Shaping a nanobody against a Pantoea antitoxin

A phenylalanine sits on a strand of this target, an antitoxin from Pantoea, offering an aromatic ring to whatever lands there. Around it lie isoleucines, a glutamine, a histidine, a serine-bearing loop and a helix rich in acidic residues. The binder is a nanobody of 121 residues. Every structure and outcome here comes from computer prediction, not from an experiment.

Target sequence: MRYPVDVIPSSCGFIIFCRDIPEAQGHGETSECALQNCRETLIAVLDDRFTAREAIPLPGEVDGHFIDVPLSIAAKVLLLNEVVEQGVSNSELAKRIGLPRQEITRILNLNHTTKIDTIQKAMSALGKTLMLRVC

Starting nanobody: QVQLQESGGGLEQPGGSLRLSCATSGVISSINAMGWYRQAPGKQRELVATFISDGSTYYADFVEGRFTISRDNAKNTVYLQMNGLRPEDTAVYYCHAYLKLRGSSRLGSYWGQGTQVTVSS

Computed backbone of the complex, before any changes:
């Protein structure tokens, strides 16, 4: 999952903006530092969307610079978007999977590690299947 | 806990001026960036201006020199001076901040509730 970014010179170095998530930005004296800071702010923005139960825009086409989102985070993003699209509550999802509601809260939180099989079980309870490809 | 409180929105005539304010509350150790975003009905939220901790500023192209972002470090407050207002500037304006709370090593992303700006046609 790759989010395209724009690299913009500034008076004190570089500013980087994520095209699909405009509040995700980073700055630094070098473009590499700015890119690293933009990755950190992107994760903070994703955390906010999880807390708010808001859908996360999926990335558009990459035609230059990008931020690569870790697979563990990407899997949770796809789950959040499906939960939000279907309007399924934590209580309902917990019932479908056979887990406590507290566990659903952890699954939908980027600060907790979740096994991939648990994420797939949640997606299956929503009528969806996660698929992996090696390119 | 952090809260961002916007003020200064309202109704204005074309060519008029408004000054938006965003005050932060909470026990904050650092502020990496504060900025203004806007969302008109049926449109995506878009960046207006941002003030970065190193003193750099950035403005979206549509600002065309009409708006000025500034920060009062003593008050942890950011301002947007909006001059030459146009009907297309009509939107809800949101304050956004990247900051760390005291006692946290984690950068957080925070939004205000928004303030309505309406420019009559």
């Amino acid at each position: 999952m790759r989010y395209p970014v724009d690299v913009i010179p500034s008076s004190c170095g570089f500013i980087i903006f994520c095209r699909d998530i405009p509040e995700a930005q980073g700055h630094g004296e070098t473009s590499e530092c700015a890119l690293q800071n933009c990755r950190e702010t992107l994760i903070a923005v994703l955390d906010d969307r999880f807390t708010a139960r808001e859908a996360i825009p999926l990335p558009g086409e990459v035609d230059g610079h990008f931020i690569d989102v870790p697979l563990s985070i990407a899997a949770k993003v796809l789950l959040l978007n499906e939960v939000v699209e279907q309007g399924v509550s934590n209580s309902e999802l917990a019932k479908r999977i056979g887990l406590p509601r507290q566990e659903i809260t952890r699954i939908l939180n980027l600060n907790h590690t979740t096994k991939i099989d648990t994420i797939q079980k949640a997606m299956s309870a929503l009528g969806k299947t996660l698929m992996l490809r090696v390119c | 806990q952090v809260q961002l409180q916007e003020s200064g929105g309202g109704l204005e005539q074309p060519g008029g001026s408004l000054r938006l304010s965003c005050a932060t509350s909470g026990v904050i150790s650092s502020i990496n960036a504060m900025g203004w975003y806007r969302q008109a009905p049926g449109k995506q939220r878009e960046l207006v201006a941002t003030f970065i901790s190193d003193g750099s500023t950035y403005y979206a192209d549509f600002v065309e020199g009409r708006f000025t972002i500034s920060r009062d470090n003593a008050k942890n407050t950011v301002y947007l001076q909006m001059n030459g207002l146009r009907p297309e500037d009509t939107a809800v304006y949101y304050c956004h901040a990247y900051l760390k709370l005291r006692g946290s090593s984690r950068l957080g992303s925070y939004w205000g509730q928004g303030t309505q700006v309406t420019v009559s046609s």

Numbering runs sequentially along each chain, without an antibody scheme. Each trial makes replacements in the running best, initially the starting nanobody, and they carry forward only where stated.

Q: What does I52→V/S56→G/Y98→R do? In the binder's CDR2, I52 packs against target I15 and H27, and S56 grazes target S10, S11 and C12. In CDR3, Y98 lies against target E23, Q25, T41 and V45 and hydrogen-bonds to the backbone from E23 to Q25.

A: Predicted binding is stronger, and this becomes the running best. V52 keeps the same partners, G56 hardly touches the target, and R98 packs against target T41 without the tyrosine's backbone bonds. Arginine may suit the acidic surroundings, but the contacts do not explain the gain.

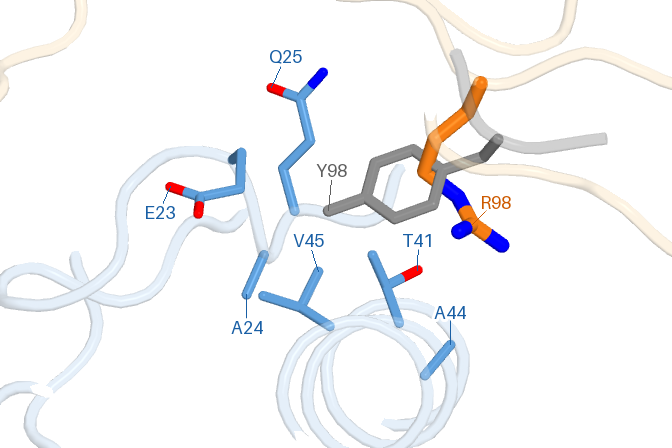
Y98→R near target E23, Q25 and T41, with the old side chain gray, the new one orange and target residues blue. Only one of the repeated predictions is pictured each time, with dashes for its possible hydrogen bonds; the discussion ignores those that don't recur across predictions.

Q: How about G56→S/Y58→H/R102→A? Binder G56 brushes target C12 and I15, Y58 in CDR2 rests on target I8 and F17, and R102 in CDR3 has no lasting contact.

A: Predicted affinity is about level, so the running best stands. S56 hydrogen-bonds to target S10 and S11, H58 keeps the tyrosine's partners, and A102 stays free. The added bonds bring no net benefit in this combination.

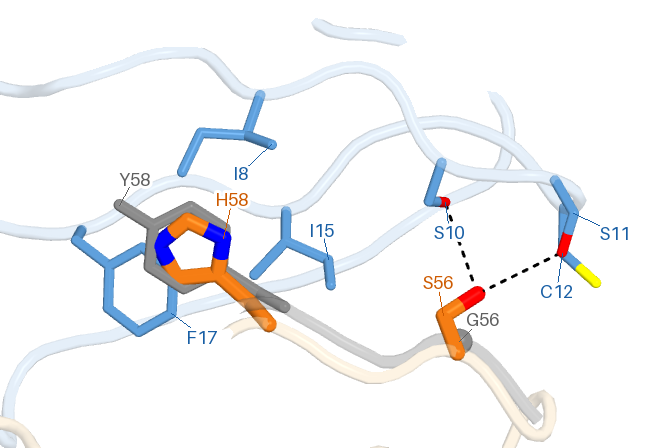
Y58→H and G56→S beside target I8, S10, S11 and F17.

Q: And Y58→H/S104→E? Binder Y58 covers target I8 and F17, while S104 in CDR3 makes no steady contact.

A: The modelled interaction gets much weaker. H58 retains both partners and E104 finds none, so the contacts offer little explanation. An extra negative charge may be unwelcome near the target's acidic helix.

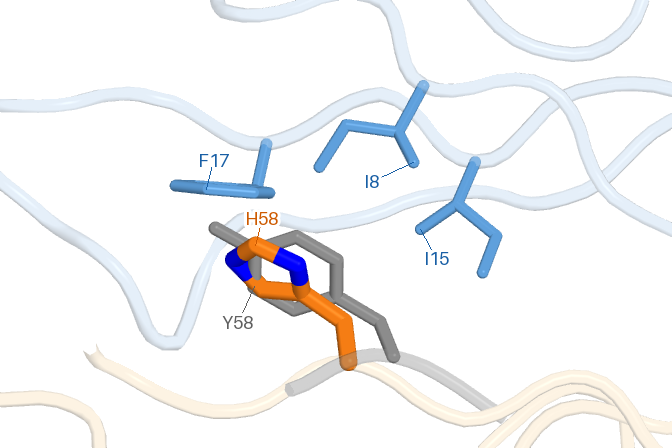
Y58→H with target I8, I15 and F17.

Q: What follows from G55→R/G56→M/Y58→D? The binder's two CDR2 glycines skim target C12, G56 also grazes target I15, and Y58 lies on target I8 and F17.

A: This ranks far worse, and no reliable placement of the binder emerges. Long side chains may crowd the turn, and aspartate is a poor match for a hydrophobic patch, though neither cause is isolated.

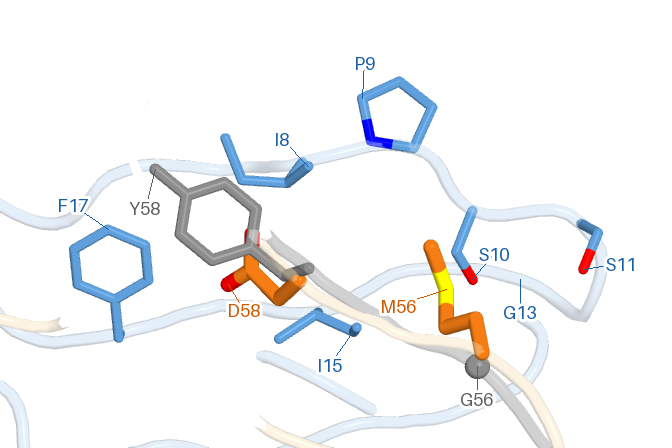
Y58→D and G56→M, overlaid on the earlier pose, near target I8, S10, I15 and F17.

Q: Consider A33→V/V52→I/Y58→H. Binder A33 in CDR1 just reaches target Q25, V52 meets target I15 and H27, and Y58 meets target I8 and F17. What happens?

A: Predicted affinity falls sharply, and the binding position becomes uncertain. I52 and H58 have each appeared in well-defined complexes, so suspicion falls on the branched V33 or on the combination.

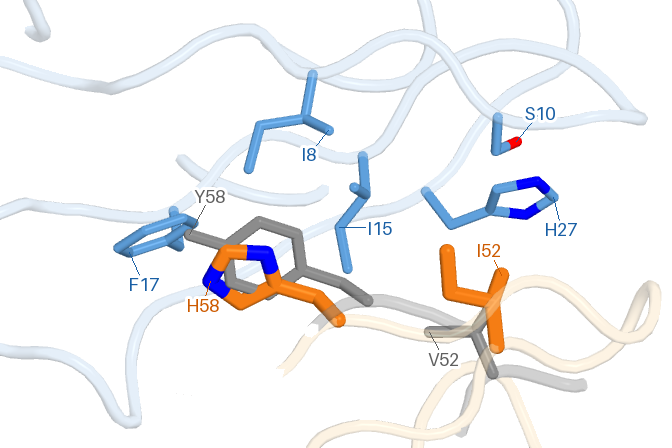
Y58→H and V52→I among target I8, I15, F17 and H27.

Q: What of N32→Q/A33→S/D54→G? Binder N32 in CDR1 brushes target H27, A33 brushes target Q25, and D54 in CDR2 sits against target C12 and H27.

A: The design ranks about the same and is not kept. Q32 grazes target T41, S33 stays near target Q25, and G54 loosens its hold. Binder T50 and S53 lose hydrogen bonds to target Q25 and H27, while binder R106 gains a salt bridge to target D48, perhaps in compensation.

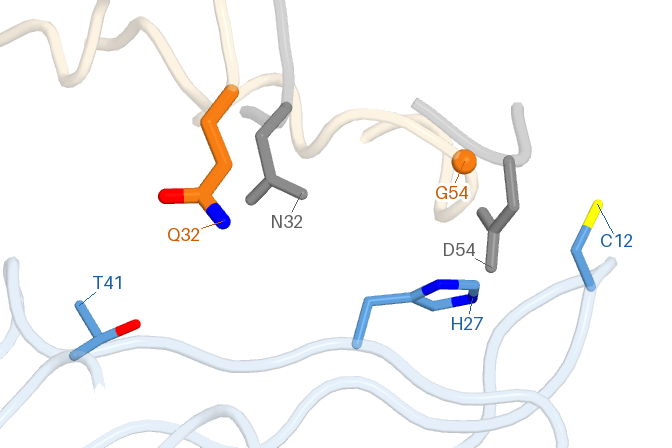
D54→G and N32→Q with target C12, H27 and T41.

Q: Where does G56→S/Y58→R lead? Binder G56 lightly touches target C12 and I15, and Y58 packs against target I8 and F17.

A: Predicted binding is much stronger, giving a new running best. S56 packs against target S10 and hydrogen-bonds to target S11, including its backbone. R58 lies on target F17 and hydrogen-bonds to target Q25, and the binder's framework R45 gains a salt bridge to target E23. Arginine can both cover a ring and donate hydrogen bonds, which may matter, since restoring S56 alongside H58 and A102 gave no gain.

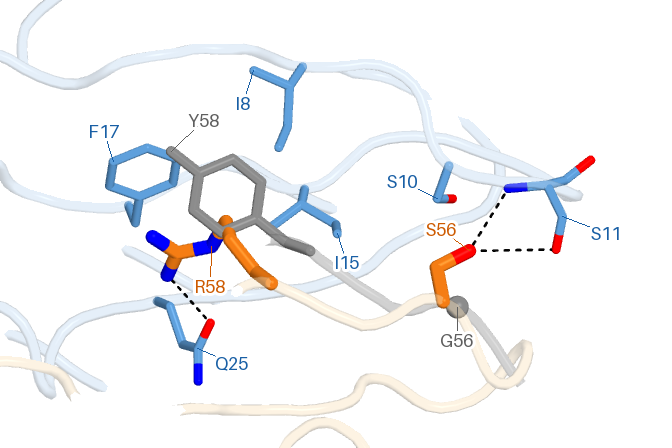
Y58→R and G56→S facing target S10, S11, F17 and Q25.

Q: What comes of R58→H/L101→P/R102→A? Binder R58 engages target F17 and Q25, whereas L101 and R102 in CDR3 have no steady partners.

A: The modelled interaction weakens greatly. H58 packs against target I8 and F17 but lacks the bond to Q25, and binder A33 and Y37 also lose their hold on that glutamine. P101 and A102 stay free. Proline need not be the culprit: without it, this is the second trial's design, which also lacked the running best's advantage.

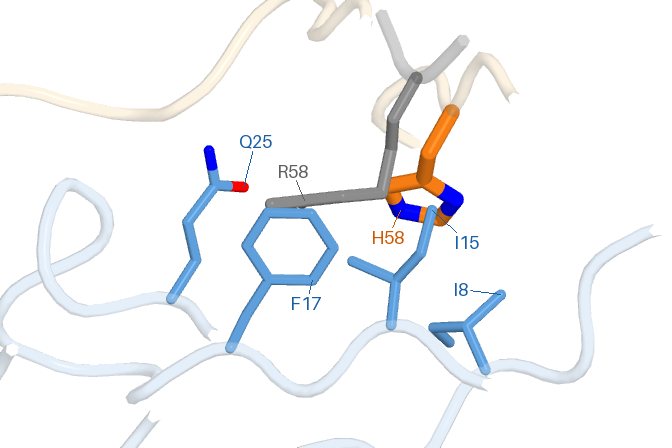
R58→H beside target I8, F17 and Q25.

Q: And R58→H/R98→L/R102→A? Binder R58 again starts on target F17 and Q25, and R102 is free. R98 forms a salt bridge with target E40 and both packs against and hydrogen-bonds to target T41.

A: Predicted affinity rises, and this becomes the running best. The binder shifts: L98 settles against target Q25 and T41, H58 covers target I8 and F17, and binder L47 and T50 join it on F17. A102 remains free. This design differs from the second trial's only at position 98, so in this setting leucine is clearly favored over arginine. A compact nonpolar side chain probably lets the surfaces fit better, outweighing the lost salt bridge.

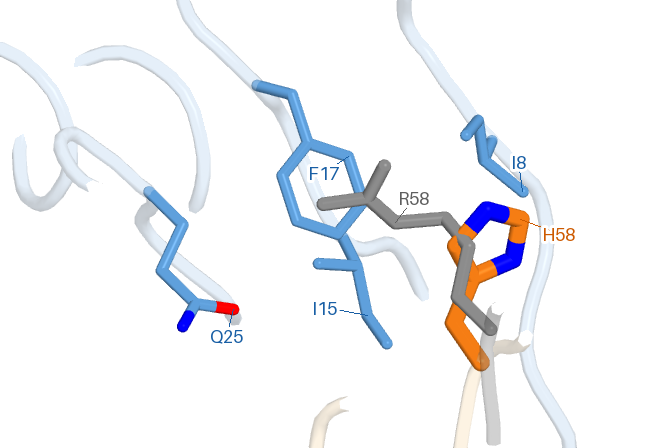
R58→H with target I8, I15, F17 and Q25.

Q: What does N32→L/S53→L/S109→M bring? Binder N32 grazes target H27, S53 in CDR2 hydrogen-bonds to it, and S109 in CDR3 rests on target V45.

A: It ranks much worse. M109 spans target A44 and V45, but L32 has no steady contact and L53 cannot make the serine's bond. Binder S56 loses bonds to target S10 and C12, although binder D54 gains some there. Added bulk may disturb the seating of CDR2.

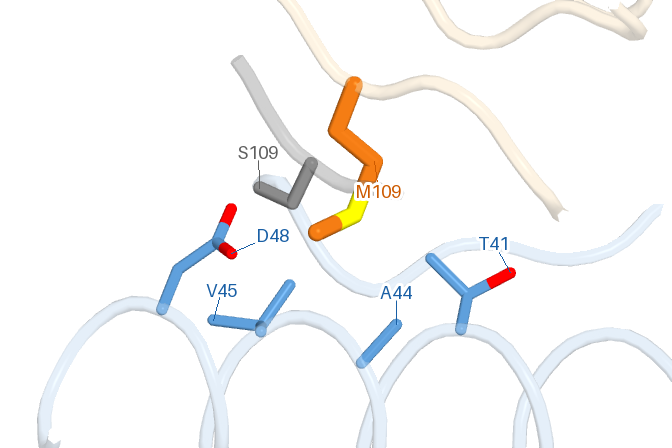
S109→M near target T41, A44, V45 and D48.

Q: How does S56→P/S109→D fare? Binder S56 hydrogen-bonds to target S10, S11 and the backbone of C12, and S109 touches target V45.

A: Predicted binding is far weaker, with no dependable pose. Proline removes the hydroxyl and constrains the turn, while aspartate brings negative charge toward target D48. Either could be responsible.

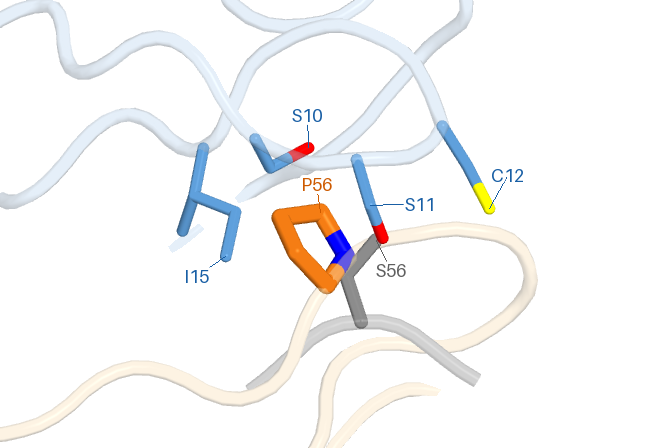
S56→P, overlaid on the earlier pose, by target S10, S11, C12 and I15.

Q: What about N32→L/L98→R/L107→Y? Binder N32 brushes target H27, L98 packs against target Q25 and T41, and L107 in CDR3 lies along target E40, T41 and A44.

A: Predicted affinity drops steeply, and the complex has no convincing arrangement. Returning to R98 undoes a favorable replacement, but earlier designs docked with it, so L32 or the bulkier Y107 probably contributes.

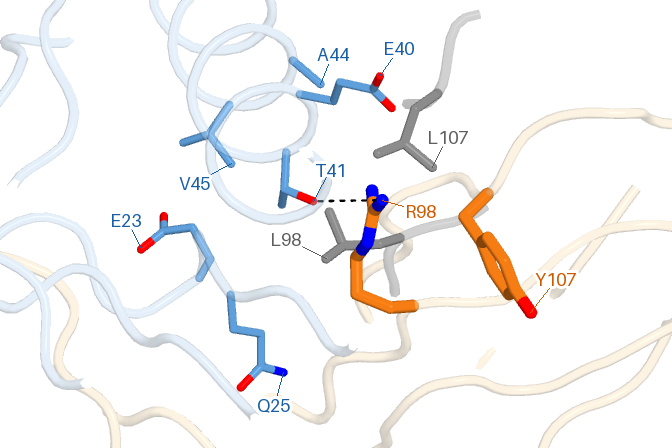
L98→R and L107→Y near target Q25, E40, T41 and A44.

Q: What is the effect of A33→I/D54→V/R106→Y? Binder A33 skims target Q25, D54 contacts target C12 and H27, and R106 in CDR3 forms a salt bridge with target D47.

A: The modelled interaction gets weaker. I33 packs against target Q25 and G26, V54 keeps only target C12, and Y106 has no steady partner. Binder S53 also loses its bond to target H27. The missing polar contacts plausibly cost more than the new packing returns.

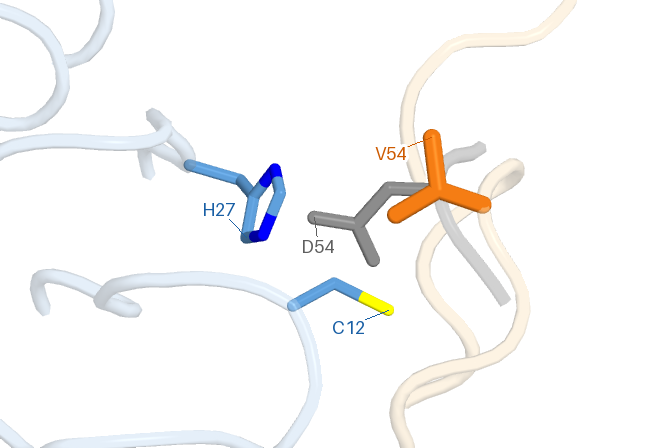
D54→V beside target C12 and H27.

Q: What happens with L98→Y/S109→Q? Binder L98 sits on target Q25 and T41, and S109 on target V45.

A: The variant ranks far worse and docks differently. Y98 now hydrogen-bonds to target D6 and packs against target D6, F17 and P22, while Q109 bonds to the backbone of target R19. Tyrosine fitted the original site in the starting nanobody, so the larger pair may simply not fit this version of it.

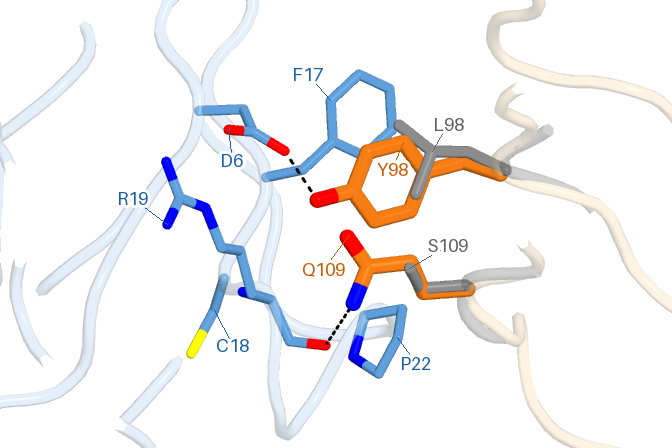
L98→Y and S109→Q near target D6, F17, R19 and P22, with the old binder superimposed on the new pose.

Q: And T50→N/L107→M/G108→A? Binder T50 in CDR2 packs against target F17 and Q25 and hydrogen-bonds to Q25. L107 lines target E40, T41 and A44, and G108 grazes target A44.

A: Predicted binding is much weaker. None of the new residues holds a steady contact, and binder H58 loses target I8. Threonine offers both a methyl and a hydroxyl, which asparagine may be unable to mimic, but the CDR3 replacements could matter as much.

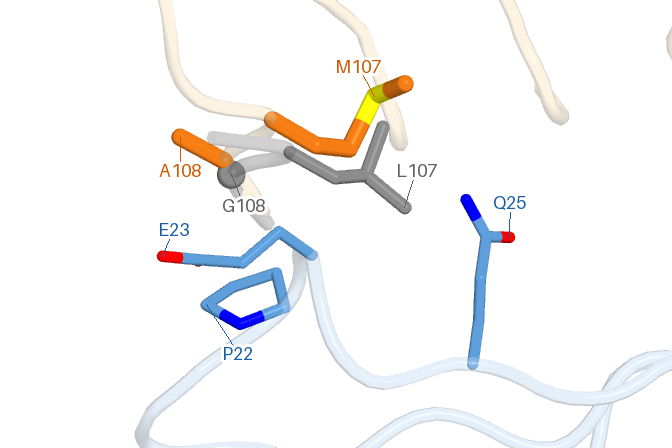
L107→M and G108→A with target P22, E23 and Q25, the old binder superimposed on the new pose.

Q: What does D54→E/S56→N/H96→L produce? Binder D54 meets target C12 and H27, S56 bonds to the target loop from S10 to C12, and H96 in CDR3 packs against target E23.

A: Predicted affinity falls a long way. E54 only brushes target C12, N56 bonds to target S10 and packs against C12, and L96 stays on target E23. Binder S53 loses its bond to target H27. Longer side chains may push CDR2 out of register, and leucine offers the glutamate no polar partner.

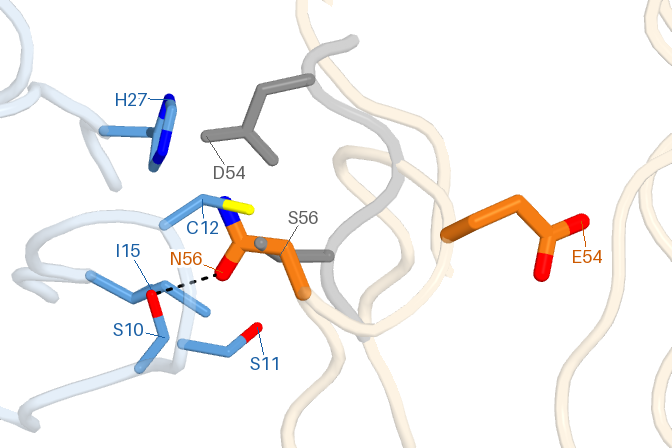
S56→N and D54→E by target S10, S11, C12 and H27.

Q: How about S53→N/S109→H? Binder S53 hydrogen-bonds to target H27, and S109 packs against target V45.

A: This ranks much worse. N53 keeps the bond, and H109 packs against target A44 and V45 and hydrogen-bonds to target D48. Yet binder T50 loses packing on target Q25, and binder S56 loses bonds to target S10 and C12. The same losses accompanied L53 and M109, suggesting that enlarging this pair unsettles CDR2.

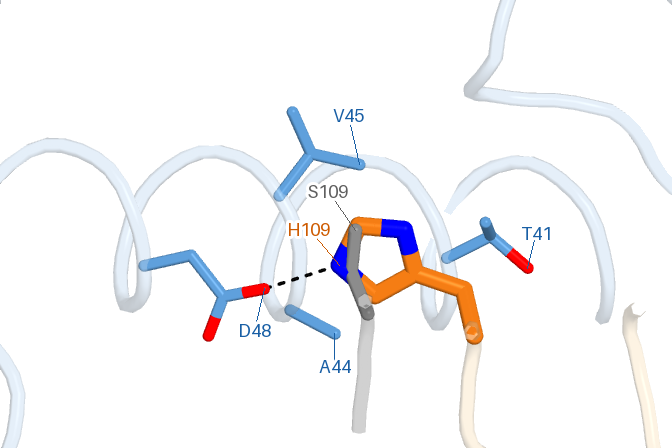
S109→H near target A44, V45 and D48.

Q: What follows from A33→K/D54→E? Binder A33 just touches target Q25, and D54 lies against target C12 and H27.

A: The modelled interaction is weaker. K33 packs against target Q25 and E54 keeps the aspartate's partners, but binder T50 leaves target F17 and binder S56 loses its backbone bond to target C12. Extra length may again nudge the neighbors out of place.

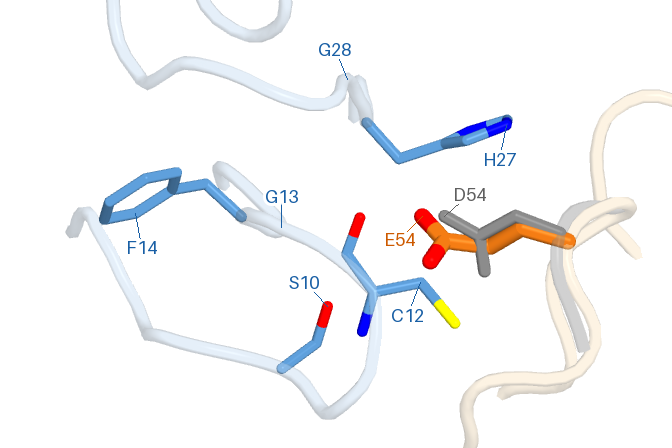
D54→E near target S10, C12 and H27.

The best design overall is the ninth trial's, carrying I52→V/Y58→H/Y98→L/R102→A, with S56 restored. It ranks far better than the start, and its interface is predicted with confidence.

Final nanobody: QVQLQESGGGLEQPGGSLRLSCATSGVISSINAMGWYRQAPGKQRELVATFVSDGSTHYADFVEGRFTISRDNAKNTVYLQMNGLRPEDTAVYYCHALLKLAGSSRLGSYWGQGTQVTVSS

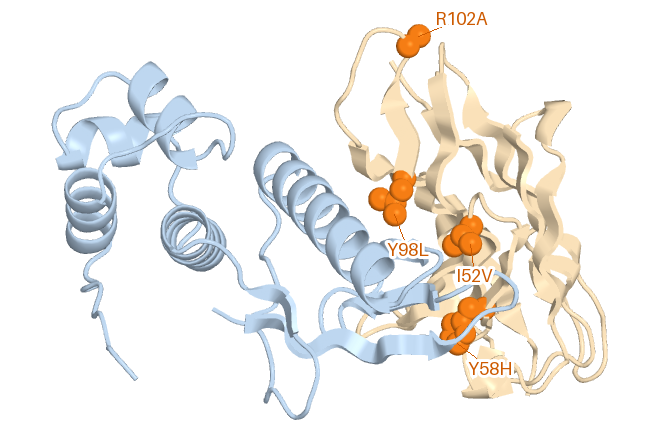
The whole final complex, target pale blue and binder pale orange, with side chains that differ from the start as orange spheres.

What does this target want from a binder? The predictions favor covering its hydrophobic strand residues: binder L47, T50 and H58 on target F17, H58 also on target I8, and V52 on target I15. Arginine at binder position 58 is a plausible alternative. Small hydroxyl side chains supply the hydrogen bonds, from binder T50 to target Q25, S53 to target H27 and S56 to the target's serine loop, with the short D54 packed alongside.

Toward the helix, the predictions favor leucines at binder positions 98 and 107 around target T41, a small serine at 109 against target V45, and arginine at 106 paired with target D47. Binder Y37, H96 and W111 surround target E23. Leucine over arginine at 98 is the best isolated preference, while the others rest on contacts and grouped replacements. The predictions disfavor combinations that add bulk at binder positions 33, 53, 56 or 109, or new acidic residues in CDR3. A new contact seems worth little here if it unseats the ones already made.